Nanobody mutations against an Actinomycetes thioredoxin

The target is a thiol-disulfide isomerase/thioredoxin from Actinomycetes, possibly one domain of it: MKLLFFSSAFCDPCIETRAVLKQVEQLVPAATIVELDVAAHNDEAERAGIRSTPTVVVLDSDDTEVFRAAGAPTVNQVLVALAKAV

The starting binder is a nanobody, numbered sequentially along its chain: EVQLVESGGGLVQAGGSLGLSCSASGLTFSLYSMGWYRQAPGKQREFVARISFAGNTKYADTVKGRFTISRDNAKNTVYLQMNSLKPEDTAVYYCSSSLRETNPYWGQGTLVTVSS

Predicted structure:
């Protein structure tokens, strides 16, 4: 499973989201978690339909999107999403 | 800028084999699903094979058992080994790449011609 975290500079909720994802990384070491700054990854953000930051997208092992959240998610929300991606 | 460059296309006799490759640049290759599609003259582009970032593969029914998709993340390259080729496999073969199944990047295509 893969989690894409779309972030930007000067984004206070992105700071909160980054802290959540650090906890998730410890709890689910098998998950691939990637932060994508939208200024540096404009094409990926546009193709994924990213309208705001933070946005978290969870993909299963077939690259099917199983979860998307705008705004800072909780640890539990991310863990439930990752369980769907197994 | 993302670029996908296919190679290995050509003319081959029916029953023969051909290996295609697609080199990717401008992306973090290990995070992307890679795929092959084809378009024969007068037909719509059709799915051939896909390999996910995790290495899971899927094939169109028309190519199962004859074609094999693989990837080498160290070389930023996806491959399509085509065996037991038939004239109906004649098409332009396109490489695709995406973070999700939808809205992929596309290569320019490489022509495969299978003669009887």
């Amino acid at each position: 499973m893969k989690l894409l975290f779309f972030s930007s500079a000067f984004c206070d909720p992105c700071i909160e989201t980054r802290a959540v994802l650090k906890q998730v990384e410890q709890l689910v070491p098998a998950a691939t978690i990637v932060e994508l700054d939208v200024a540096a990854h404009n094409d990926e953000a546009e193709r994924a339909g990213i309208r705001s930051t933070p946005t978290v997208v969870v993909l299963d092992s077939d690259d099917t999107e199983v979860f998307r959240a705008a705004g800072a998610p909780t640890v539990n929300q991310v863990l439930v999403a990752l369980a769907k991606a197994v | 800028e993302v670029q996908l460059v296919e190679s290995g296309g050509g003319l081959v006799q029916a029953g023969g084999s051909l290996g295609l490759s697609c080199s990717a640049s401008g992306l973090t290759f290990s995070l992307y699903s890679m795929g092959w599609y084809r378009q024969a003259p007068g037909k719509q582009r059709e799915f051939v094979a896909r390999i996910s970032f995790a290495g899971n593969t899927k094939y169109a029914d028309t190519v199962k058992g004859r074609f094999t998709i693989s990837r080498d993340n160290a070389k930023n390259t996806v491959y399509l080994q085509m065996n037991s080729l038939k004239p109906e496999d004649t098409a332009v073969y396109y490489c695709s790449s995406s973070l999700r199944e939808t809205n992929p990047y596309w290569g320019q295509g490489t022509l495969v011609t299978v003669s009887s």

All structures and changes in binding described here are predicted, not measured.

Is Tyr32Asp/Ala54Arg likely to strengthen binding?

Prediction: No, it probably weakens it. In the starting binder, Tyr32 of CDR1 rests against the target's Glu44 and hydrogen-bonds to it, while Ala54 of CDR2 makes no lasting contact. The variant cannot be placed reliably on the target. Aspartate may be repelled by Glu44, but the arginine could also be responsible. The starting design remains the running best.

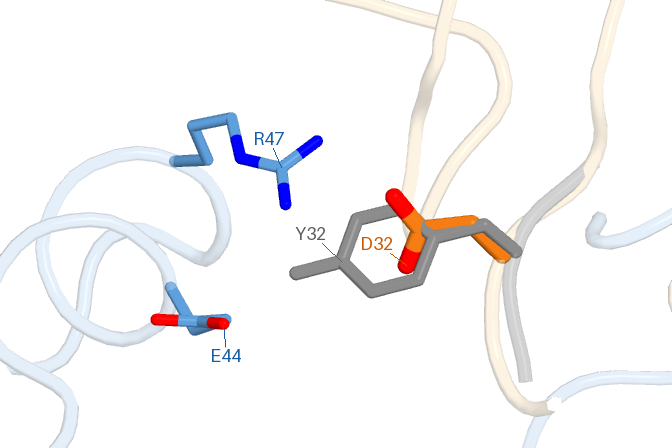
Tyr32Asp near the target's Glu44 and Arg47, with the old side chain in gray, the new one in orange and target residues in blue. The close-ups each come from a single predicted structure, whose polar contacts are dashed; the text follows the consensus of the predictions, so the two can differ.

What does Arg100Met/Asn103Asp do to the strength of the complex?

Prediction: It strengthens it. In CDR3, Arg100 forms a salt bridge with the target's Glu65 and a hydrogen bond to the Arg47 backbone, but lies near the positive Arg68. Methionine gives these up, keeps the packing on Ala48 and Leu59, and adds Leu4 and Val57, a nonpolar patch that should suit it. Asp103 trades a hydrogen bond to the target's Arg47 backbone for a salt bridge with its side chain.

Either mutation could account for the gain, and contacts elsewhere rearrange too. Both are carried forward in the new running best.

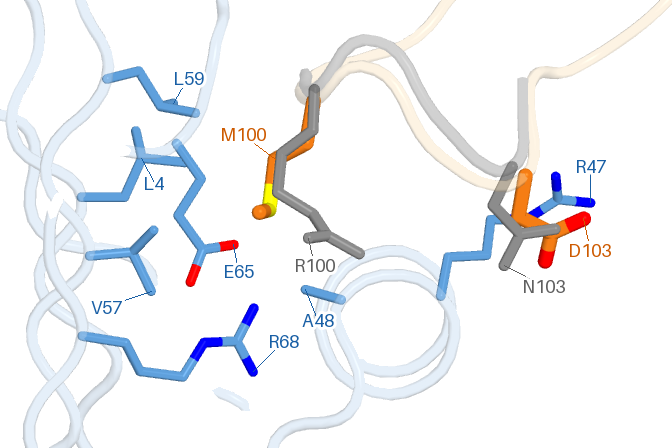
Arg100Met/Asn103Asp with the target's Leu4, Arg47, Ala48, Val57, Leu59, Glu65 and Arg68.

Does the Phe53Arg variant hold onto the target as well as the running best?

Prediction: No, it holds on far less well. Phe53 in CDR2 lies against the target's Met1, Lys2, Ser61 and Asp63, and its backbone hydrogen-bonds to Asp63. With arginine, no dependable binding arrangement emerges. The ring's broad packing is probably needed, and a positive charge may be unwelcome beside Lys2.

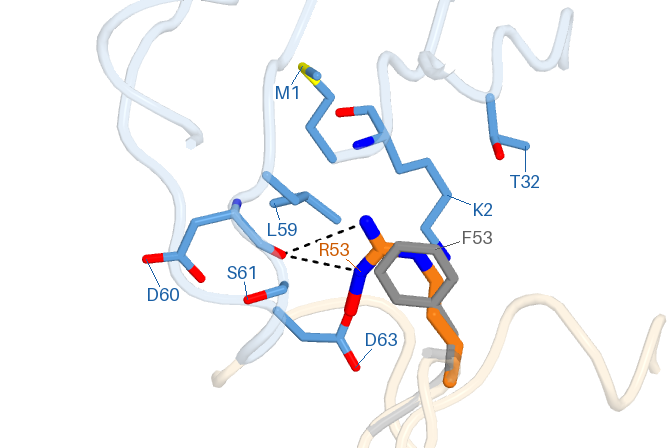
Phe53Arg with the target's Met1, Lys2, Ser61, Asp63 and nearby residues.

Is Leu31Phe/Glu101Gln likely to improve binding?

Prediction: No, it probably weakens it. Phenylalanine at CDR1 position 31 still touches the target's Val34 but loses leucine's backbone hydrogen bond to Lys2. In CDR3, Gln101 stays against the target's Asp63 and adds hydrogen bonds to its backbone and to Thr64. Meanwhile, the binder's Ser52 and Phe53 each lose a contact with that loop, so the new bonds may come at the cost of fit nearby.

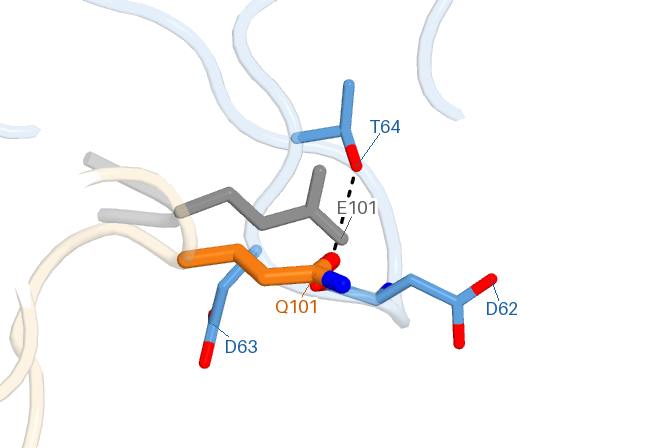
Glu101Gln beside the target's Asp62, Asp63 and Thr64.

What does Ser33Arg/Ser52Arg do to the strength of the complex?

Prediction: It weakens it greatly. Ser33 in CDR1 touches the target's Asp63, while Ser52 in CDR2 touches Asp62 and hydrogen-bonds to the Ser61 backbone. Arginines might seem a good match for this acidic loop, yet the variant finds no convincing position on the target. One or both may be too long for the space a serine occupies.

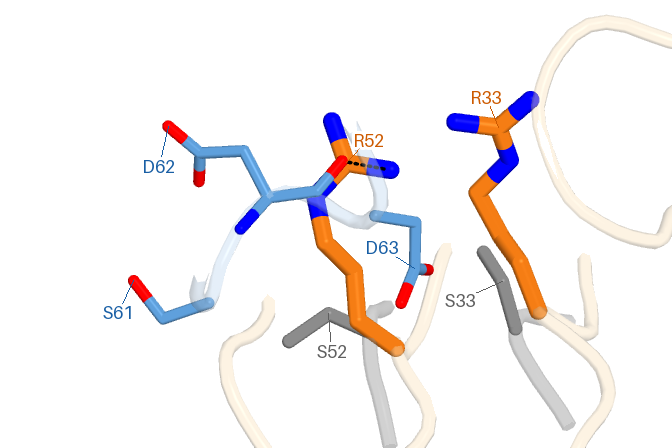
Ser52Arg and Ser33Arg at the target's Ser61, Asp62 and Asp63.

Does the Leu31Tyr/Thr102Met variant grip the target as well as the running best?

Prediction: No, it grips less well. Tyr31 keeps leucine's contacts with the target's Lys2 and Val34, and CDR3 position 102 only grazes the target's Arg47 with either side chain. These contacts do not explain the decline. As in the Phe31 variant, the binder's Ser52 and Phe53 lose contacts with the acidic loop, hinting that a ring at 31 shifts the binder.

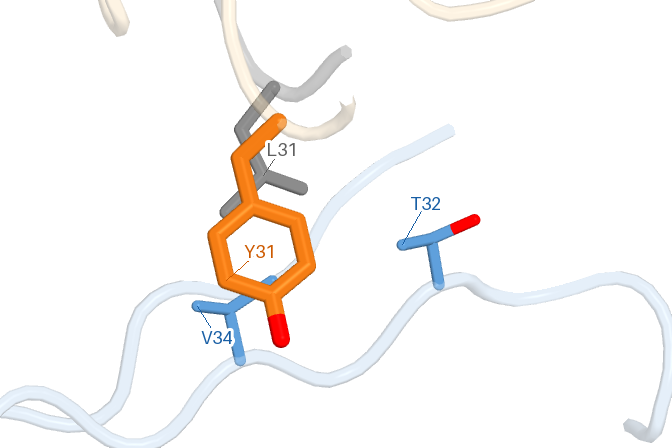
Leu31Tyr beside the target's Thr32 and Val34.

Is Ala54Ser/Met100Leu likely to strengthen binding?

Prediction: No, it is probably neutral. Ser54 replaces alanine's packing on the target's Ser61 with a hydrogen bond to that residue's backbone. Leu100 keeps the target's Ala48 and Leu59 but no longer reaches Leu4 or Val57, and the binder's Leu99 loses its backbone bond to Lys2. Gains and losses may cancel, or both may be small. Neither mutation is kept.

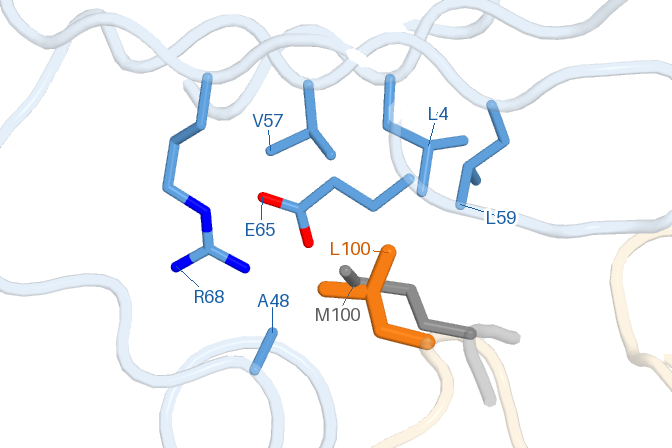
Met100Leu among the target's Leu4, Ala48, Val57, Leu59, Glu65 and Arg68.

What does Ser33Leu do to the strength of the complex?

Prediction: It strengthens it greatly. Like serine, leucine lies against the target's Asp63, and the binder's Ser52 now touches Asp63 too. The contacts change too little to explain so large a gain. Leucine may fill the space beside the aspartate more snugly, since even a charged residue offers carbon atoms to pack against. Leu33 joins Met100 and Asp103 in the running best.

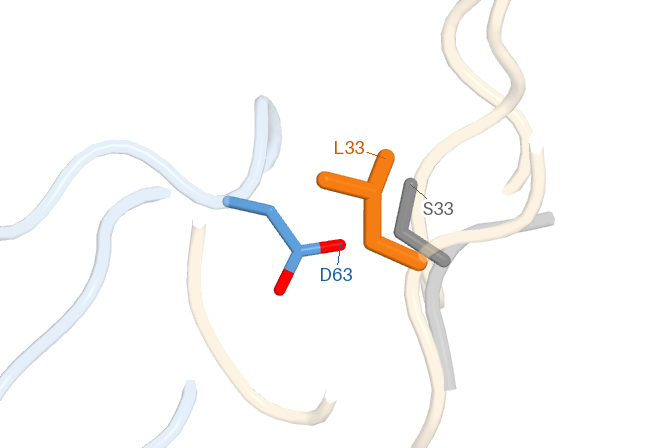
Ser33Leu against the target's Asp63.

Does the Leu33Lys/Thr102Gln variant still hold onto the target as well as before?

Prediction: No, it holds on much less well. Lys33 touches the target's Asp63 without forming a salt bridge. Thr102, which in the running best hydrogen-bonds to the target's Arg47 backbone, becomes a glutamine that only rests on Arg47 and Ala48. The binder's Arg50, Ser52 and Leu99 also lose contacts. The two mutations cannot be separated, but opposite charge again brings no evident benefit at the acidic loop.

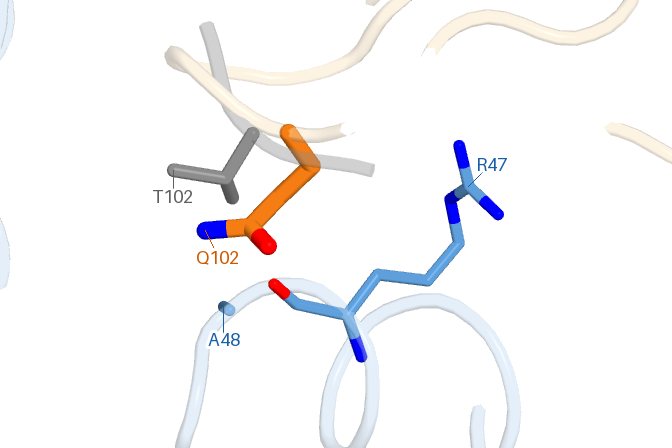
Thr102Gln beside the target's Arg47 and Ala48.

Is Met100Ser/Tyr105Asn likely to tighten binding?

Prediction: No, it probably loosens it. Small, polar Ser100 only brushes the target's Ala48 and Leu59, leaving most of methionine's patch uncovered. In CDR3, Tyr105 packs on the target's Asp43 and Arg47 and hydrogen-bonds to Asp43. Asparagine gains a hydrogen bond to Arg47 but loses Asp43. Reduced packing at either position could be the cause.

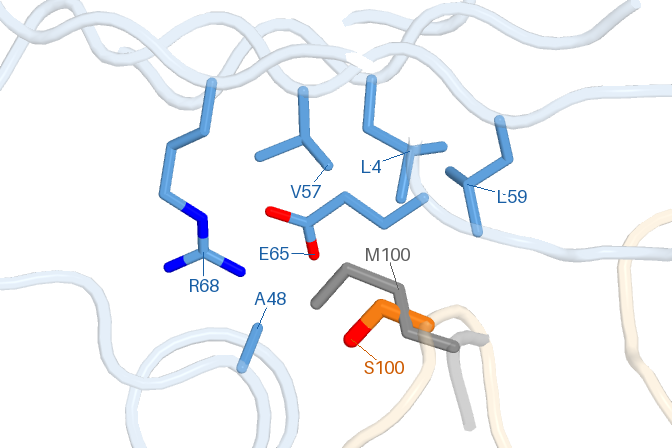
Met100Ser with the target's Leu4, Ala48, Val57, Leu59, Glu65 and Arg68.

What does Tyr105Gly do to the strength of the complex?

Prediction: It weakens it. Glycine makes no lasting contact with the target's Asp43 or Arg47, and the binder's Asp103 loses its salt bridge and packing with Arg47. New contacts from the binder's Leu99 and Thr102 apparently do not compensate. This single mutation suggests that the tyrosine both contributes directly and helps hold Arg47 in place.

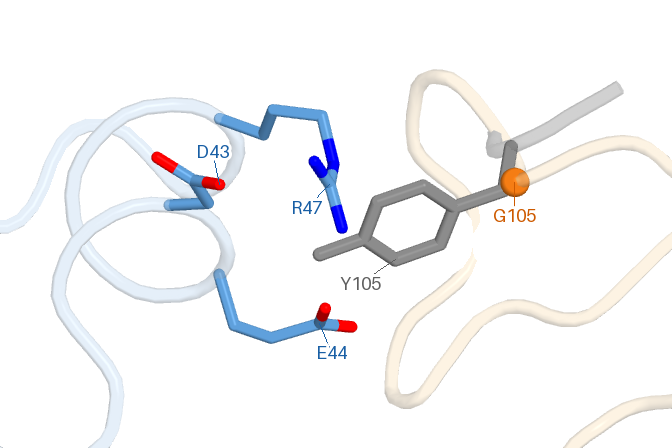
Tyr105Gly near the target's Asp43, Glu44 and Arg47.

Does the Leu33Ala/Tyr105Met variant hold onto the target as well as the running best?

Prediction: No, it holds on far less well. Ala33 still touches the target's Asp63, but the binder's Ser52 and Phe53 stop packing there. Met105 keeps the target's Arg47 and loses Asp43, while the binder's Met100 slips off Leu4. The drop exceeds that for glycine at 105 alone, which suggests that shrinking Leu33 contributes.

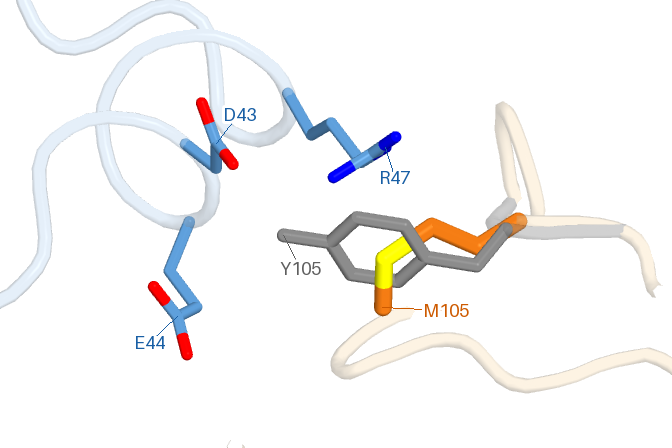
Tyr105Met with the target's Asp43, Glu44 and Arg47.

Is Ser52Asp likely to strengthen binding?

Prediction: No, it probably weakens it greatly. Ser52 hydrogen-bonds to the target's Ser61 backbone and nestles against Asp62 and Asp63. With aspartate, the binder has no reliable placement. Repulsion from the two target carboxylates is a likely cause, perhaps along with crowding.

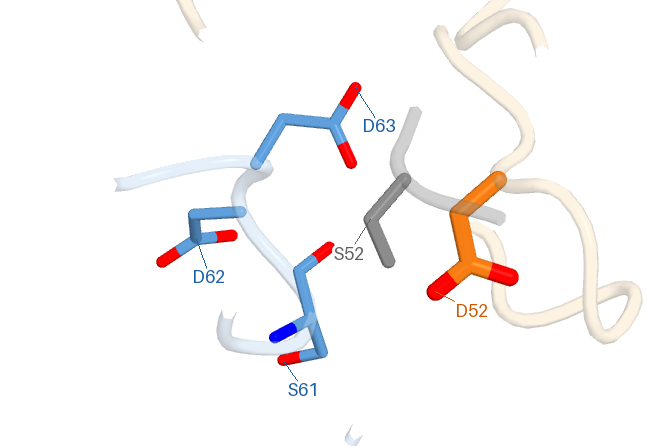
Ser52Asp at the target's Ser61, Asp62 and Asp63.

What does Leu31Ile do to the strength of the complex?

Prediction: Nothing notable. Isoleucine preserves both the backbone hydrogen bond to the target's Lys2 and the packing on Val34. A nonpolar side chain of the same size seems to serve equally well, and the running best keeps Leu31.

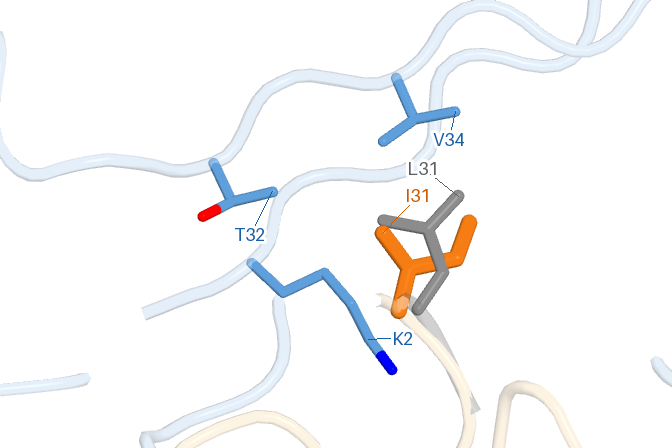
Leu31Ile with the target's Lys2, Thr32 and Val34.

Does the Asp103Tyr/Tyr105Trp variant grip the target as well as the running best?

Prediction: No, it grips less well. Tyr103 retains the backbone hydrogen bond and packing with the target's Arg47 but cannot form the salt bridge. Trp105 spreads over the target's Asp43, Glu44 and Arg47 but loses the hydrogen bond to Asp43. Larger rings apparently do not repay these polar interactions, though the share of each mutation is unknown.

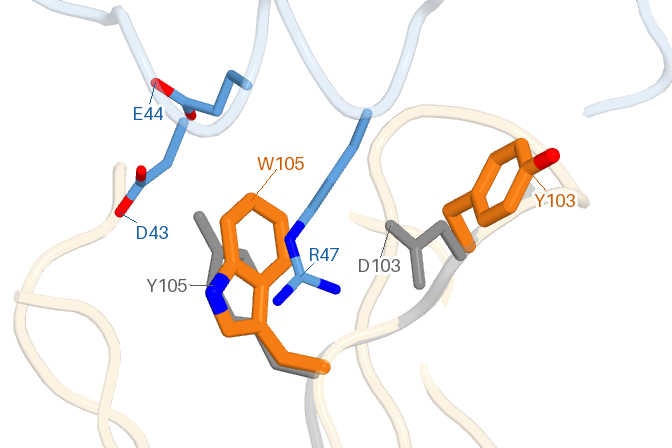
Tyr105Trp and Asp103Tyr against the target's Asp43, Glu44 and Arg47.

Is Tyr32Phe/Leu33Val likely to improve binding?

Prediction: No, it probably weakens it sharply. Without a hydroxyl, Phe32 cannot hydrogen-bond to the target's Glu44 and hardly meets it. The shorter Val33 stays on the target's Asp63, but the binder's Ser52 loses that contact. Both mutations are chemically modest, and either could matter.

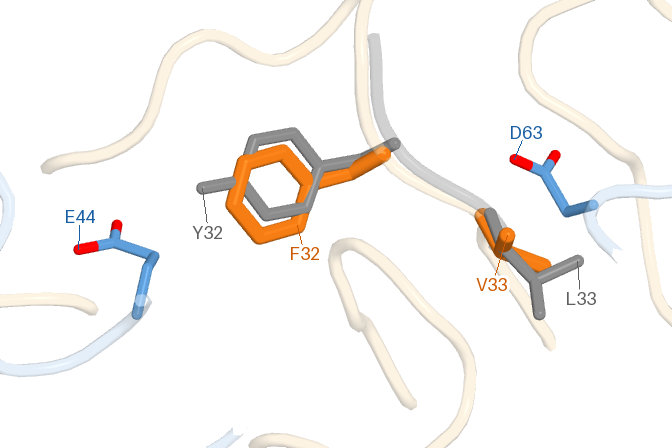
Leu33Val and Tyr32Phe with the target's Glu44 and Asp63.

What does Ser52Thr/Thr102Ser do to the strength of the complex?

Prediction: It weakens it. Thr52 keeps serine's contacts and adds packing on the target's Ser61, while the binder's Arg50 swaps a hydrogen bond to the Asp62 backbone for a salt bridge. Ser102 loses the hydrogen bond to the target's Arg47 backbone. That loss, or crowding by the extra methyl group at 52, may be responsible.

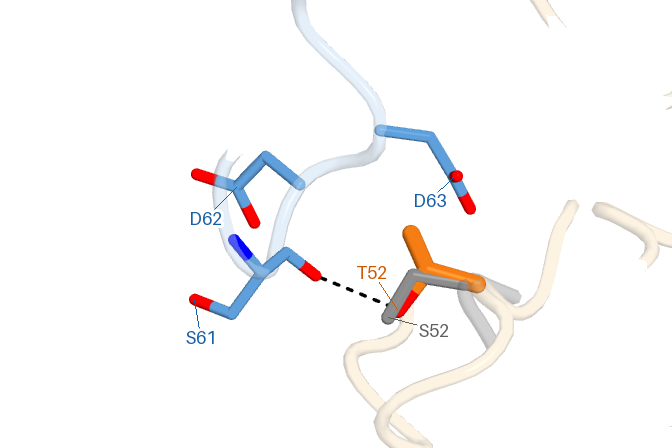
Ser52Thr beside the target's Ser61, Asp62 and Asp63.

Does the Leu33Phe variant still hold onto the target as well as before?

Prediction: No, it holds on less well. Phenylalanine still lies on the target's Asp63, but the binder's Ser52 no longer does. The ring is nonpolar like leucine, so size or shape probably makes the difference.

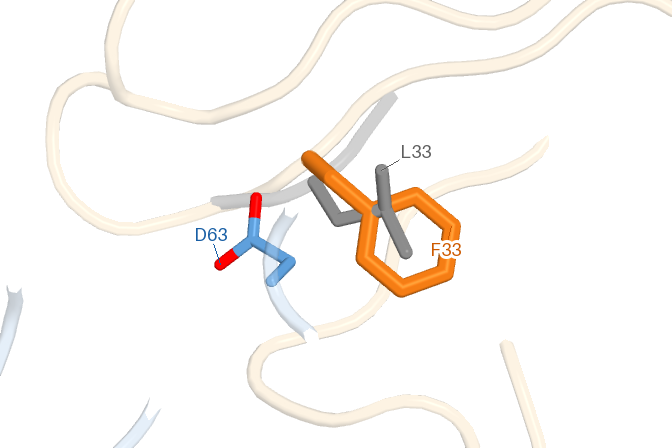
Leu33Phe against the target's Asp63.

The best design overall carries Ser33Leu/Arg100Met/Asn103Asp. It is predicted to bind far better than the starting nanobody, with moderate confidence in the modelled interface.

Its sequence is: EVQLVESGGGLVQAGGSLGLSCSASGLTFSLYLMGWYRQAPGKQREFVARISFAGNTKYADTVKGRFTISRDNAKNTVYLQMNSLKPEDTAVYYCSSSLMETDPYWGQGTLVTVSS

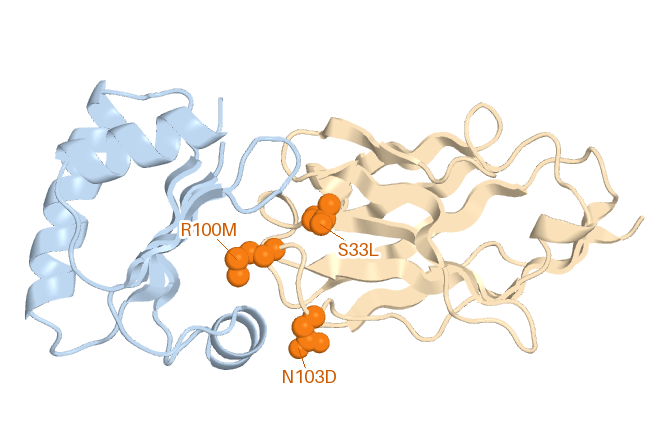
The final complex, with the target in pale blue, the binder in pale orange and the side chains that differ from the start as orange spheres.

What does this target want from a binder?

At the target's loop from Ser61 to Asp63, the predictions favor close fit: leucine at binder position 33, a small serine at 52 and the phenylalanine ring at 53. Leu33 is the one gain traced to a single mutation, and every variant replacing it fares worse.

On the target's Leu4, Ala48, Val57 and Leu59, they favor a nonpolar side chain at binder position 100, either methionine or possibly leucine. Along the target helix bearing Asp43, Glu44 and Arg47, they favor specific polar partners: Tyr105 for Asp43, Tyr32 for Glu44, and Asp103 and Thr102 for Arg47. Of these, only Tyr105 is tested alone. Leucine or isoleucine suits binder position 31, against the target's Val34.

The predictions argue against aspartate at binder position 52, arginine at 53, phenylalanine at 33 and glycine at 105. On the weaker evidence of paired mutations, they also discourage rings at 31, small polar residues at 100, and long positive side chains at 33 or 52, despite the acidic loop opposite.